The starting design was a 74-residue minibinder directed at a SnoaL-like protein from Herbihabitans rhizosphaerae. It laid its second and third helices against a largely hydrophobic patch of the target, while its very acidic N-terminal segment reached toward basic residues nearby.

Target sequence: MTAVRPPSPASAAPEERYLARWAVAWATGDAERCLAGHAATMAGEHTRYVQPLFHAARGERGLRTVGKLFALIPDLTAEIERWAVADGFAFVEFTLRGHLGGRPVAVRAVDRMTLDGEPLVERENYCDPLPVVLAVLVRPRVWPLLVRHRVRITPRPRR

Starting design: DEDDEDDEDDEDEDLDEEELDRLMMEFLQELYRMVRRLIENSSNGEERAYLKERLREFEKHMDEFYRKVERRNQ

In silico complex, binder last:
Amino acid sequence: MTAVRPPSPASAAPEERYLARWAVAWATGDAERCLAGHAATMAGEHTRYVQPLFHAARGERGLRTVGKLFALIPDLTAEIERWAVADGFAFVEFTLRGHLGGRPVAVRAVDRMTLDGEPLVERENYCDPLPVVLAVLVRPRVWPLLVRHRVRITPRPRR
Amino acid sequence: DEDDEDDEDDEDEDLDEEELDRLMMEFLQELYRMVRRLIENSSNGEERAYLKERLREFEKHMDEFYRKVERRNQ
């Protein structure tokens, strides 16, 4: 198994510098610091976040989904599997891990970023939400948190 | 693509017990329907069996919730 090269914050490619910031934000392991890290990467209030289980949103509202994820999974981490950059785009395949209702959960996903240089214009997450759904089915103590945070049981809004 | 999604879904509000019960019932119905659809669309027998077992366990928890709500409303 070949270890993946981490994205470099010193790269000449602005897309790779974005991914380095992305990795640092997730590596904090703390909701407030992770949110602050992602907020620092936005191009502006128009930056759009699209993902399953939450409605798409822009700017600071879009980042509330990160806070909701940490509320559900306090020890949430993201482990990079692979990444690639192209002119104006960045892709990262990663695994989210942690404990939901005190039991392990893991979700494999891909983030596709549209960048204006280094700042983020849009992040679209692709994942199979089924492992989380199945965990929720048998962990009723999590249900009030999901209801309070308005988690939607749809893979992604049509768009 | 500039259309915005509904902003109200992201707000954290103080909800009374009746509203929380109502939202919980809606959540559980959505979840039930989604899992039923996954079972119906699955072409993998092992996956179908696994999903059915998870659904059976979920139904037990859902019934416990409904009984709690029913007792509160007596």

All structures and effects on binding described here were computed with a model, not measured.

On binder helix 2, Leu23, Met24, Phe27 and Leu28 gathered around target Trp143 and Val147, and Leu31, Met34 and Val35 covered target Val133, Leu137 and Ile153. On helix 3, Tyr50, Leu51 and Arg54 rested on target Leu134, while Glu57, Phe58 and His61 met the target between Leu137 and Trp143. The binder's N-terminal aspartates formed salt bridges with target Arg48, Arg58, Arg61 and Lys68. Each candidate was built on the running best, initially this design.

The first candidate, D4Y/E5D/E8D, left the modelled interface about as it was. Binder Tyr4 gave up the aspartate's salt bridge with target Arg58, Asp5 lost a faint contact with target Arg159, and position 8 still grazed target Arg61. That salt bridge apparently mattered little, and the starting design remained the running best.

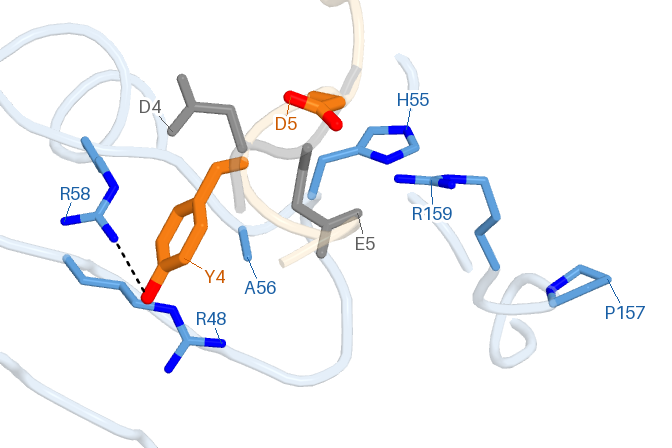
D4Y and E5D, with old side chains in gray, new ones in orange, and target residues including Arg48, Arg58 and Arg159 in blue. Only one of the repeated predictions is pictured each time, with dashes for its possible hydrogen bonds; a bond that most other predictions lack is treated as absent in the text.

With R54E, the modelled interface improved greatly, and this candidate became the running best. On binder helix 3, Arg54 had lain against target Leu134, whereas Glu54 only brushed target Leu137 and Val138. Binder Leu51 also eased away from Leu134. The gains appeared on helix 2, where Leu23 met target Arg150, Glu26 formed a salt bridge with target Arg152, and Glu30 made a hydrogen bond to the backbone of target Ile153. The benefit therefore seems indirect: replacing a positive charge with a negative one may have let the binder settle closer to this arginine-rich loop.

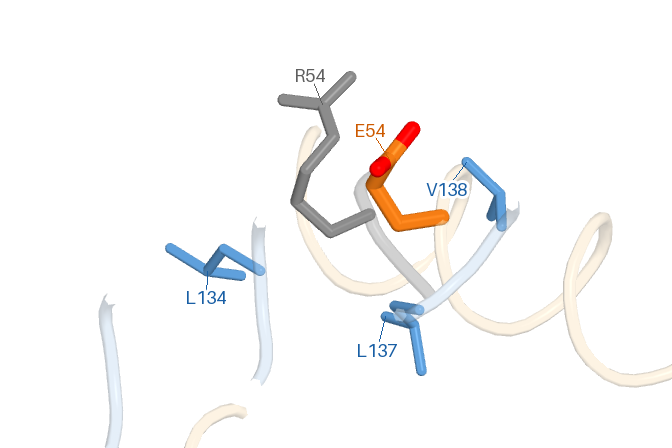
R54E beside target Leu134, Leu137 and Val138.

R37Q made no appreciable difference to predicted binding and was not kept. Neither arginine nor glutamine at this position on binder helix 2 held a lasting contact with the target, so there was little to gain or lose.

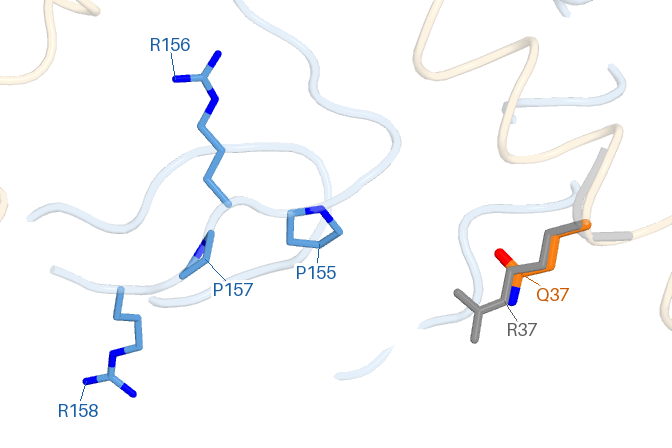
R37Q with target Pro155, Arg156, Pro157 and Arg158.

L28F gave a poorer predicted binder and was dropped. Both leucine and phenylalanine at this helix 2 position leaned on target Trp143, but the surrounding contacts rearranged. Binder Phe27 exchanged target Ile153 for Val136, binder Leu31 lost target Val133, and binder Glu57 lost target Val138. New contacts from binder Met34 and Leu38 evidently did not compensate. The larger ring may have acted as a wedge where leucine already fitted.

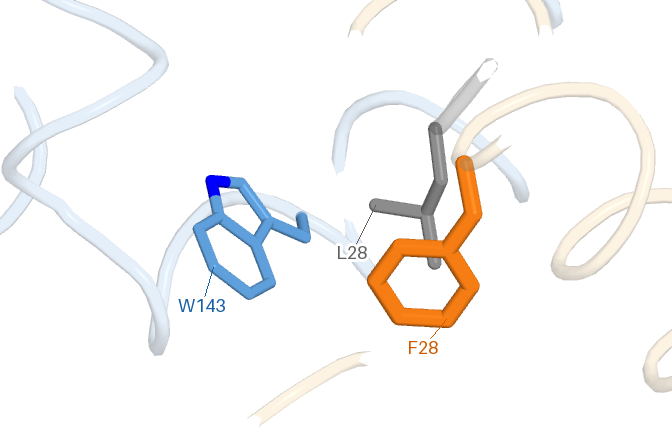
L28F against target Trp143.

After R33Q, the modelled interface was essentially unchanged, and the running best stood. Like position 37, binder position 33 lay on helix 2 without engaging the target in either form. A residue can belong to a binding helix and still play no part in the interface.

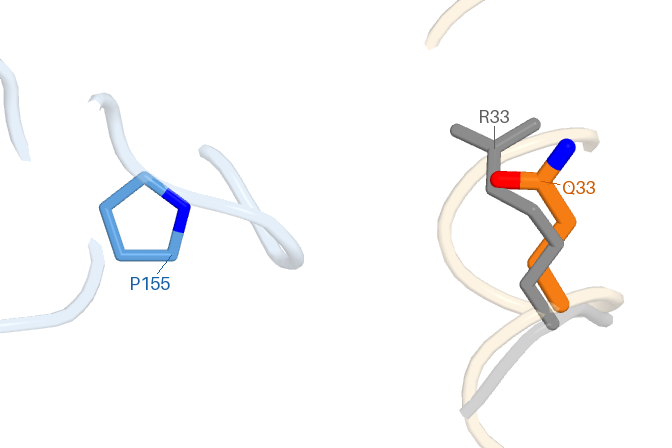
R33Q near target Pro155.

E30R caused the modelled interface to deteriorate sharply and was rejected. Binder Glu30 had nestled against target Arg152 and Ile153, pairing with the arginine's charge and hydrogen bonding to the isoleucine's backbone. Arg30 instead placed a positive charge next to Arg152. Binder Leu23, Glu26 and Phe27 also lost their hold on that target loop, while positions 51 and 54 returned to target Leu134. Repulsion plausibly pushed helix 2 away, undoing much of what had come with R54E.

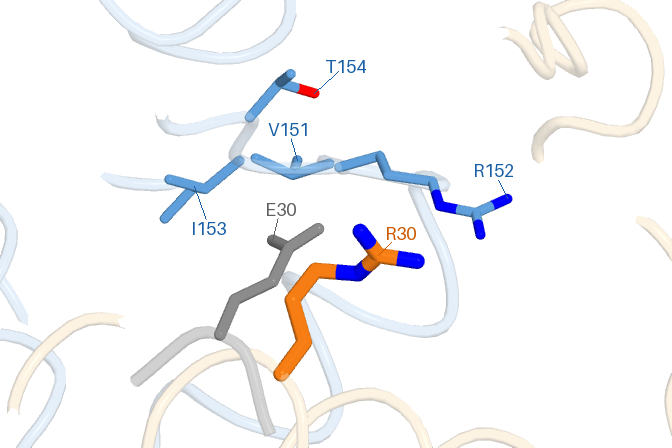
E30R with target Val151, Arg152, Ile153 and Thr154.

The candidate E11F/E30I/L31F was a far poorer predicted binder and was set aside. Binder Ile30 still touched target Ile153 but could supply neither the salt bridge nor the hydrogen bond. Phe31 reached further than leucine, adding target Val136 and Leu146, and Phe11 in the binder's loop only skimmed target Arg150. The whole binder shifted, and its Phe27 came off target Trp143 and Ile153. Losing the glutamate and crowding position 31 are both credible causes, which this candidate could not separate.

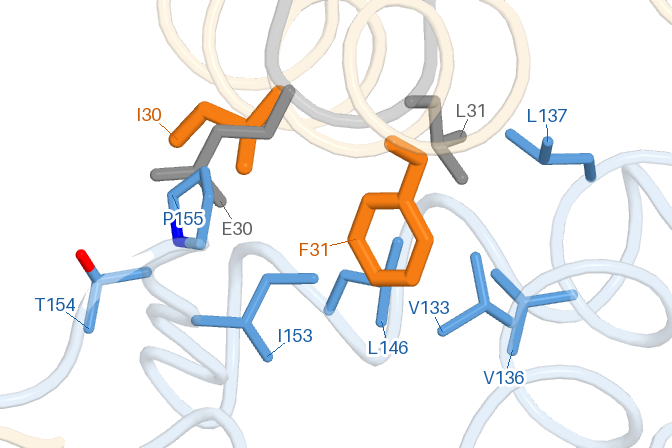
L31F and E30I among target residues including Val133, Val136, Leu137, Leu146 and Ile153.

With D7W/E11N/L51I, the modelled interface deteriorated greatly, so none of these changes was kept. Binder Trp7 stayed against target His55 but lost the backbone hydrogen bond that Asp7 had made with target Ala56. Binder positions 11 and 51 made only glancing contacts before and after. Further away, the Glu26 salt bridge to target Arg152 and the Glu30 hydrogen bond to target Ile153 disappeared. A looser grip by helix 2 may explain the decline, though the change responsible is unclear.

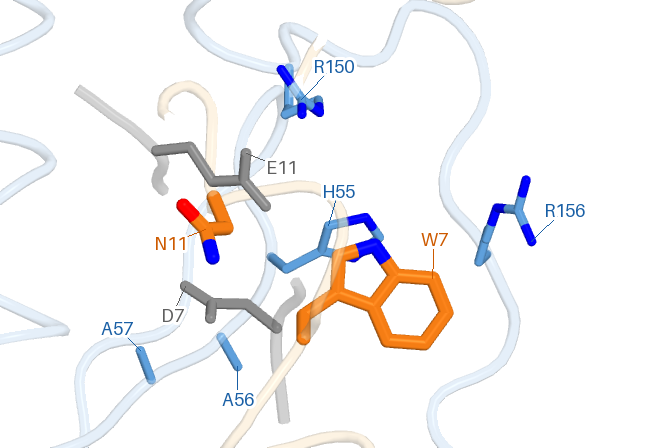
D7W and E11N with target His55, Ala56, Ala57, Arg150 and Arg156.

D9R had little effect on predicted binding and was not adopted. In the binder's loop, Asp9 had lightly touched target Arg61 and Arg150, and Arg9 found no stable partner. Binder Glu26 again lost its salt bridge with target Arg152, which suggests that this pairing was dispensable by itself.

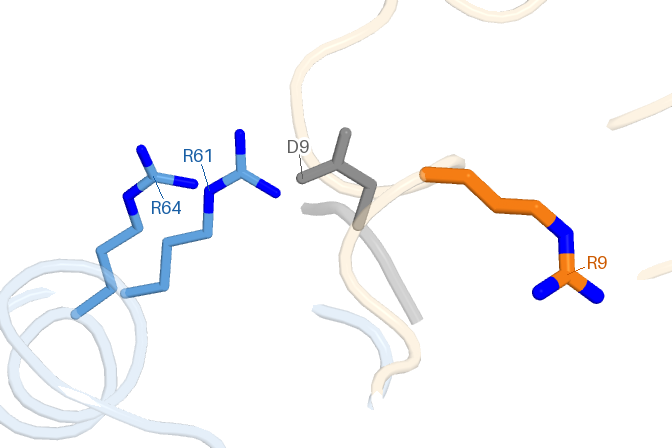
D9R near target Arg61 and Arg64.

E5K/D9N/R37Y came out about level with the running best in the model and did not replace it. Binder Lys5 and Tyr37 had no persistent contacts, and Asn9 merely grazed target Arg61. Binder Met34 picked up target Thr154 and Pro155 without evident benefit, a reminder that added contacts need not improve a prediction.

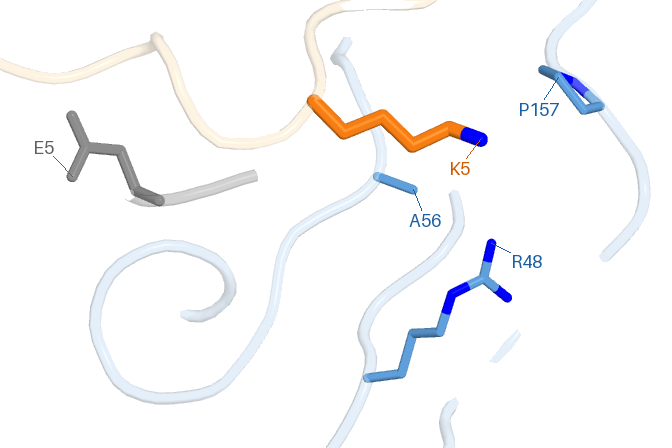
E5K, with the old binder laid onto the new pose, near target Arg48, Ala56 and Pro157.

L31A/R37A/F58V produced a much poorer predicted binder and was discarded. Binder Leu31 had filled the space among target Val133, Leu137 and Ile153, and Phe58 on helix 3 had covered target Leu137 and Trp143. Alanine and valine hardly reached those surfaces. The binder moved, gaining some contacts but losing others at its Leu23, Met34 and Glu57. Since position 37 stayed out of contact and had tolerated other side chains, the likely cause was lost hydrophobic bulk at position 31, position 58 or both.

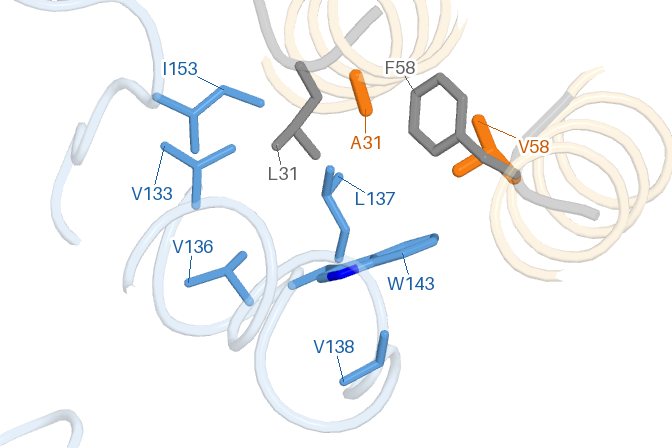
L31A and F58V with target residues including Val133, Leu137, Trp143 and Ile153.

Under H61V, the modelled interface deteriorated, and the histidine was retained. From binder helix 3, His61 had spanned target Val138, Pro140 and Trp143. Valine kept Pro140 and Trp143 but no longer reached Val138, and a new contact between binder Leu31 and target Val136 did not make up for it. A flat ring probably covers this surface better than a short, branched side chain, and valine is also less suited to a helix.

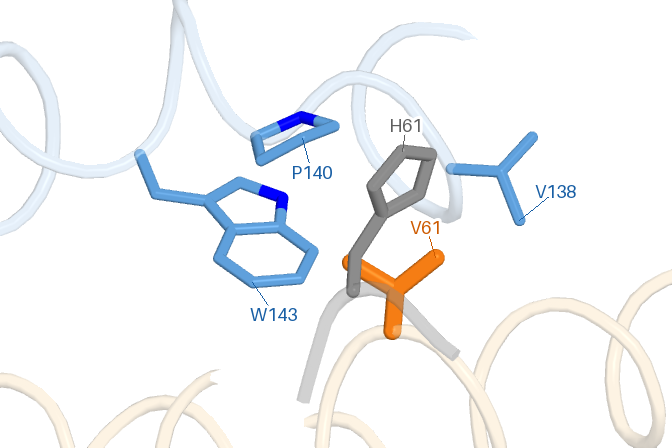
H61V facing target Val138, Pro140 and Trp143.

D7N was neither a better nor a poorer predicted binder, leaving the running best in place. Binder Asn7 gave up both the contact with target His55 and the backbone hydrogen bond with target Ala56, and only brushed target Arg61. Losing that hydrogen bond was therefore unlikely to be the whole explanation for D7W/E11N/L51I.

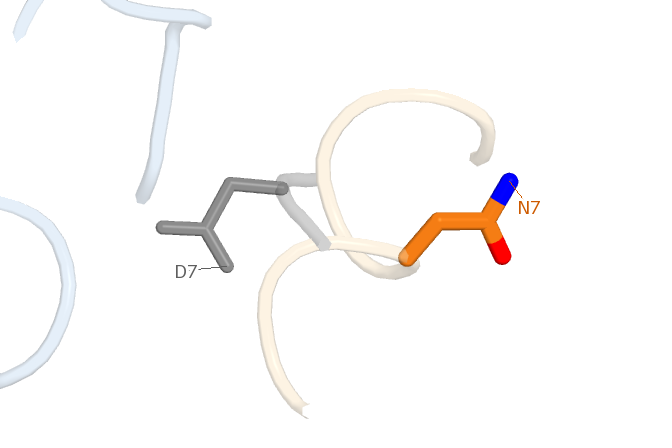
D7N, with the old binder laid onto the new pose and no target residue close enough to draw.

For D6Y/D7F/L51I, the modelled interface deteriorated severely, and the candidate was dropped. Binder Tyr6 lost the aspartate's salt bridge with target Arg48, Phe7 left target His55 and Ala56, and Ile51 scarcely met target Leu130. Helix 2 also lost contacts with target Val133, Arg150 and Arg152. Both candidates that combined L51I with an aromatic residue at position 7 fared badly, and both removed negative charge. Because these changes arrived together, none can be blamed alone.

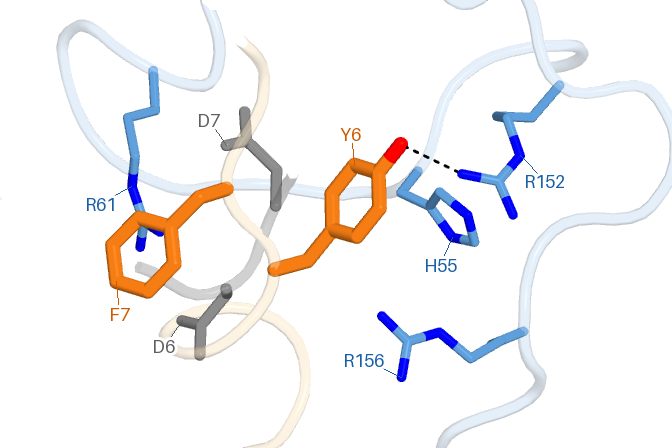
D6Y and D7F, with the old binder laid onto the new pose, near target His55, Arg61, Arg152 and Arg156.

D9L/L20F/M34Y was a better predicted binder and became the running best. Near the start of binder helix 2, Leu20 had hardly reached target Val147, but Phe20 lay against target Pro144, Val147 and Arg148. Further along, Tyr34 preserved methionine's contacts with target Val133 and Ile153, added target Pro129 and Leu130, and hydrogen bonded to target Asp128. Binder Leu9 made no lasting contact, and binder Leu23 let go of target Val147. The aromatic residues probably helped by extending the covered patch at either end, although their separate contributions are unknown.

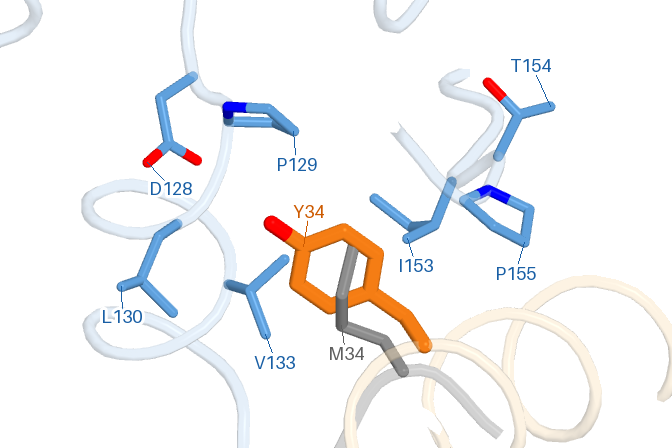
M34Y with target residues including Asp128, Pro129, Leu130, Val133 and Ile153.

R37Q, tried on this new background, again left predicted binding much the same and was not carried forward. Even with Tyr34 one helical turn away, binder position 37 formed no steady interaction with the target.

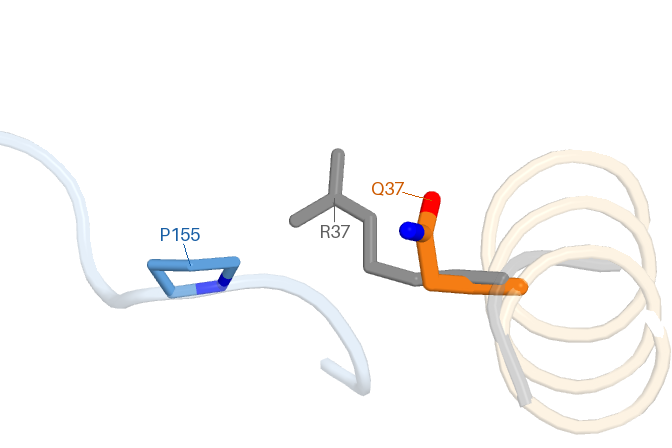
R37Q near target Pro155.

The modelled interface held steady with D12L, and the running best stayed. Binder Asp12 had made only a marginal contact with target Arg150, which leucine did not keep. Binder Tyr34 gained a hydrogen bond to the backbone of target Leu130, with no clear effect on the outcome.

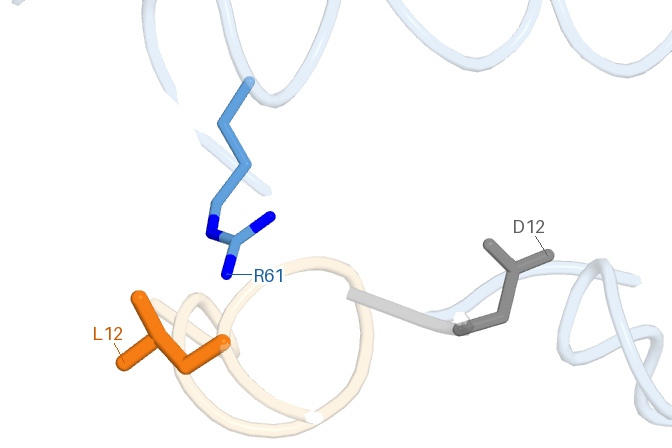
D12L, with the old binder laid onto the new pose, near target Arg61.

E2D/D3N/L9D brought no real change in predicted binding and was not kept. Binder Asn3 lost the aspartate's faint contacts around target Arg48 and Arg58, positions 2 and 9 stayed clear of the target, and binder Glu11 gained a salt bridge with target Lys68. Restoring Asp9 at no apparent cost supports the inference that the earlier gain came from L20F, M34Y or both.

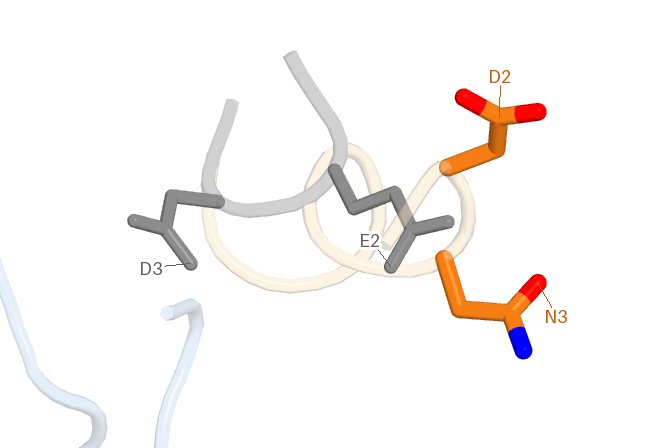
D3N and E2D, with the old binder laid onto the new pose and no target residue near enough to show.

The best design overall carried D9L/L20F/M34Y/R54E. It was a far better predicted binder than the starting design, and its interface was modelled with confidence.

Final design: DEDDEDDELDEDEDLDEEEFDRLMMEFLQELYRYVRRLIENSSNGEERAYLKEELREFEKHMDEFYRKVERRNQ

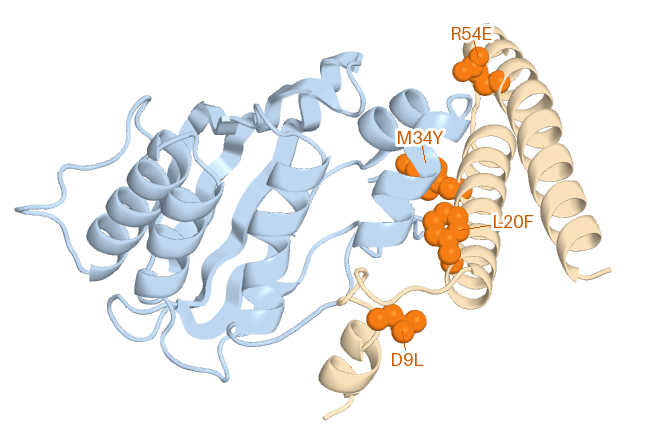
The whole final complex, with the target in pale blue, the binder in pale orange and the side chains that differ from the start as orange spheres.

For this target, the predictions favored a continuous hydrophobic face over target Val133, Leu137, Trp143, Val147 and Ile153. Binder Met24, Phe27, Leu28, Leu31, Val35 and Phe58 supplied it, with the ring of His61 reaching target Val138 and Pro140. Leucine appeared to be a good size at the central positions 28 and 31, while the edges had room for aromatic residues, Phe20 and Tyr34, the latter offering a hydroxyl to target Asp128. The predictions also favored glutamate at binder position 30, facing target Arg152 and the Ile153 backbone, and glutamate over arginine at position 54.

They argued against a positive charge at binder position 30, a larger side chain at 28 and valine at 61. Less certainly, since these came only in combinations, they argued against resizing Leu31, shrinking Phe58, and pairing L51I with aromatic replacements for the aspartates of helix 1. Binder positions 33 and 37 and much of the acidic N-terminal segment tolerated the changes tried but offered no predicted gain.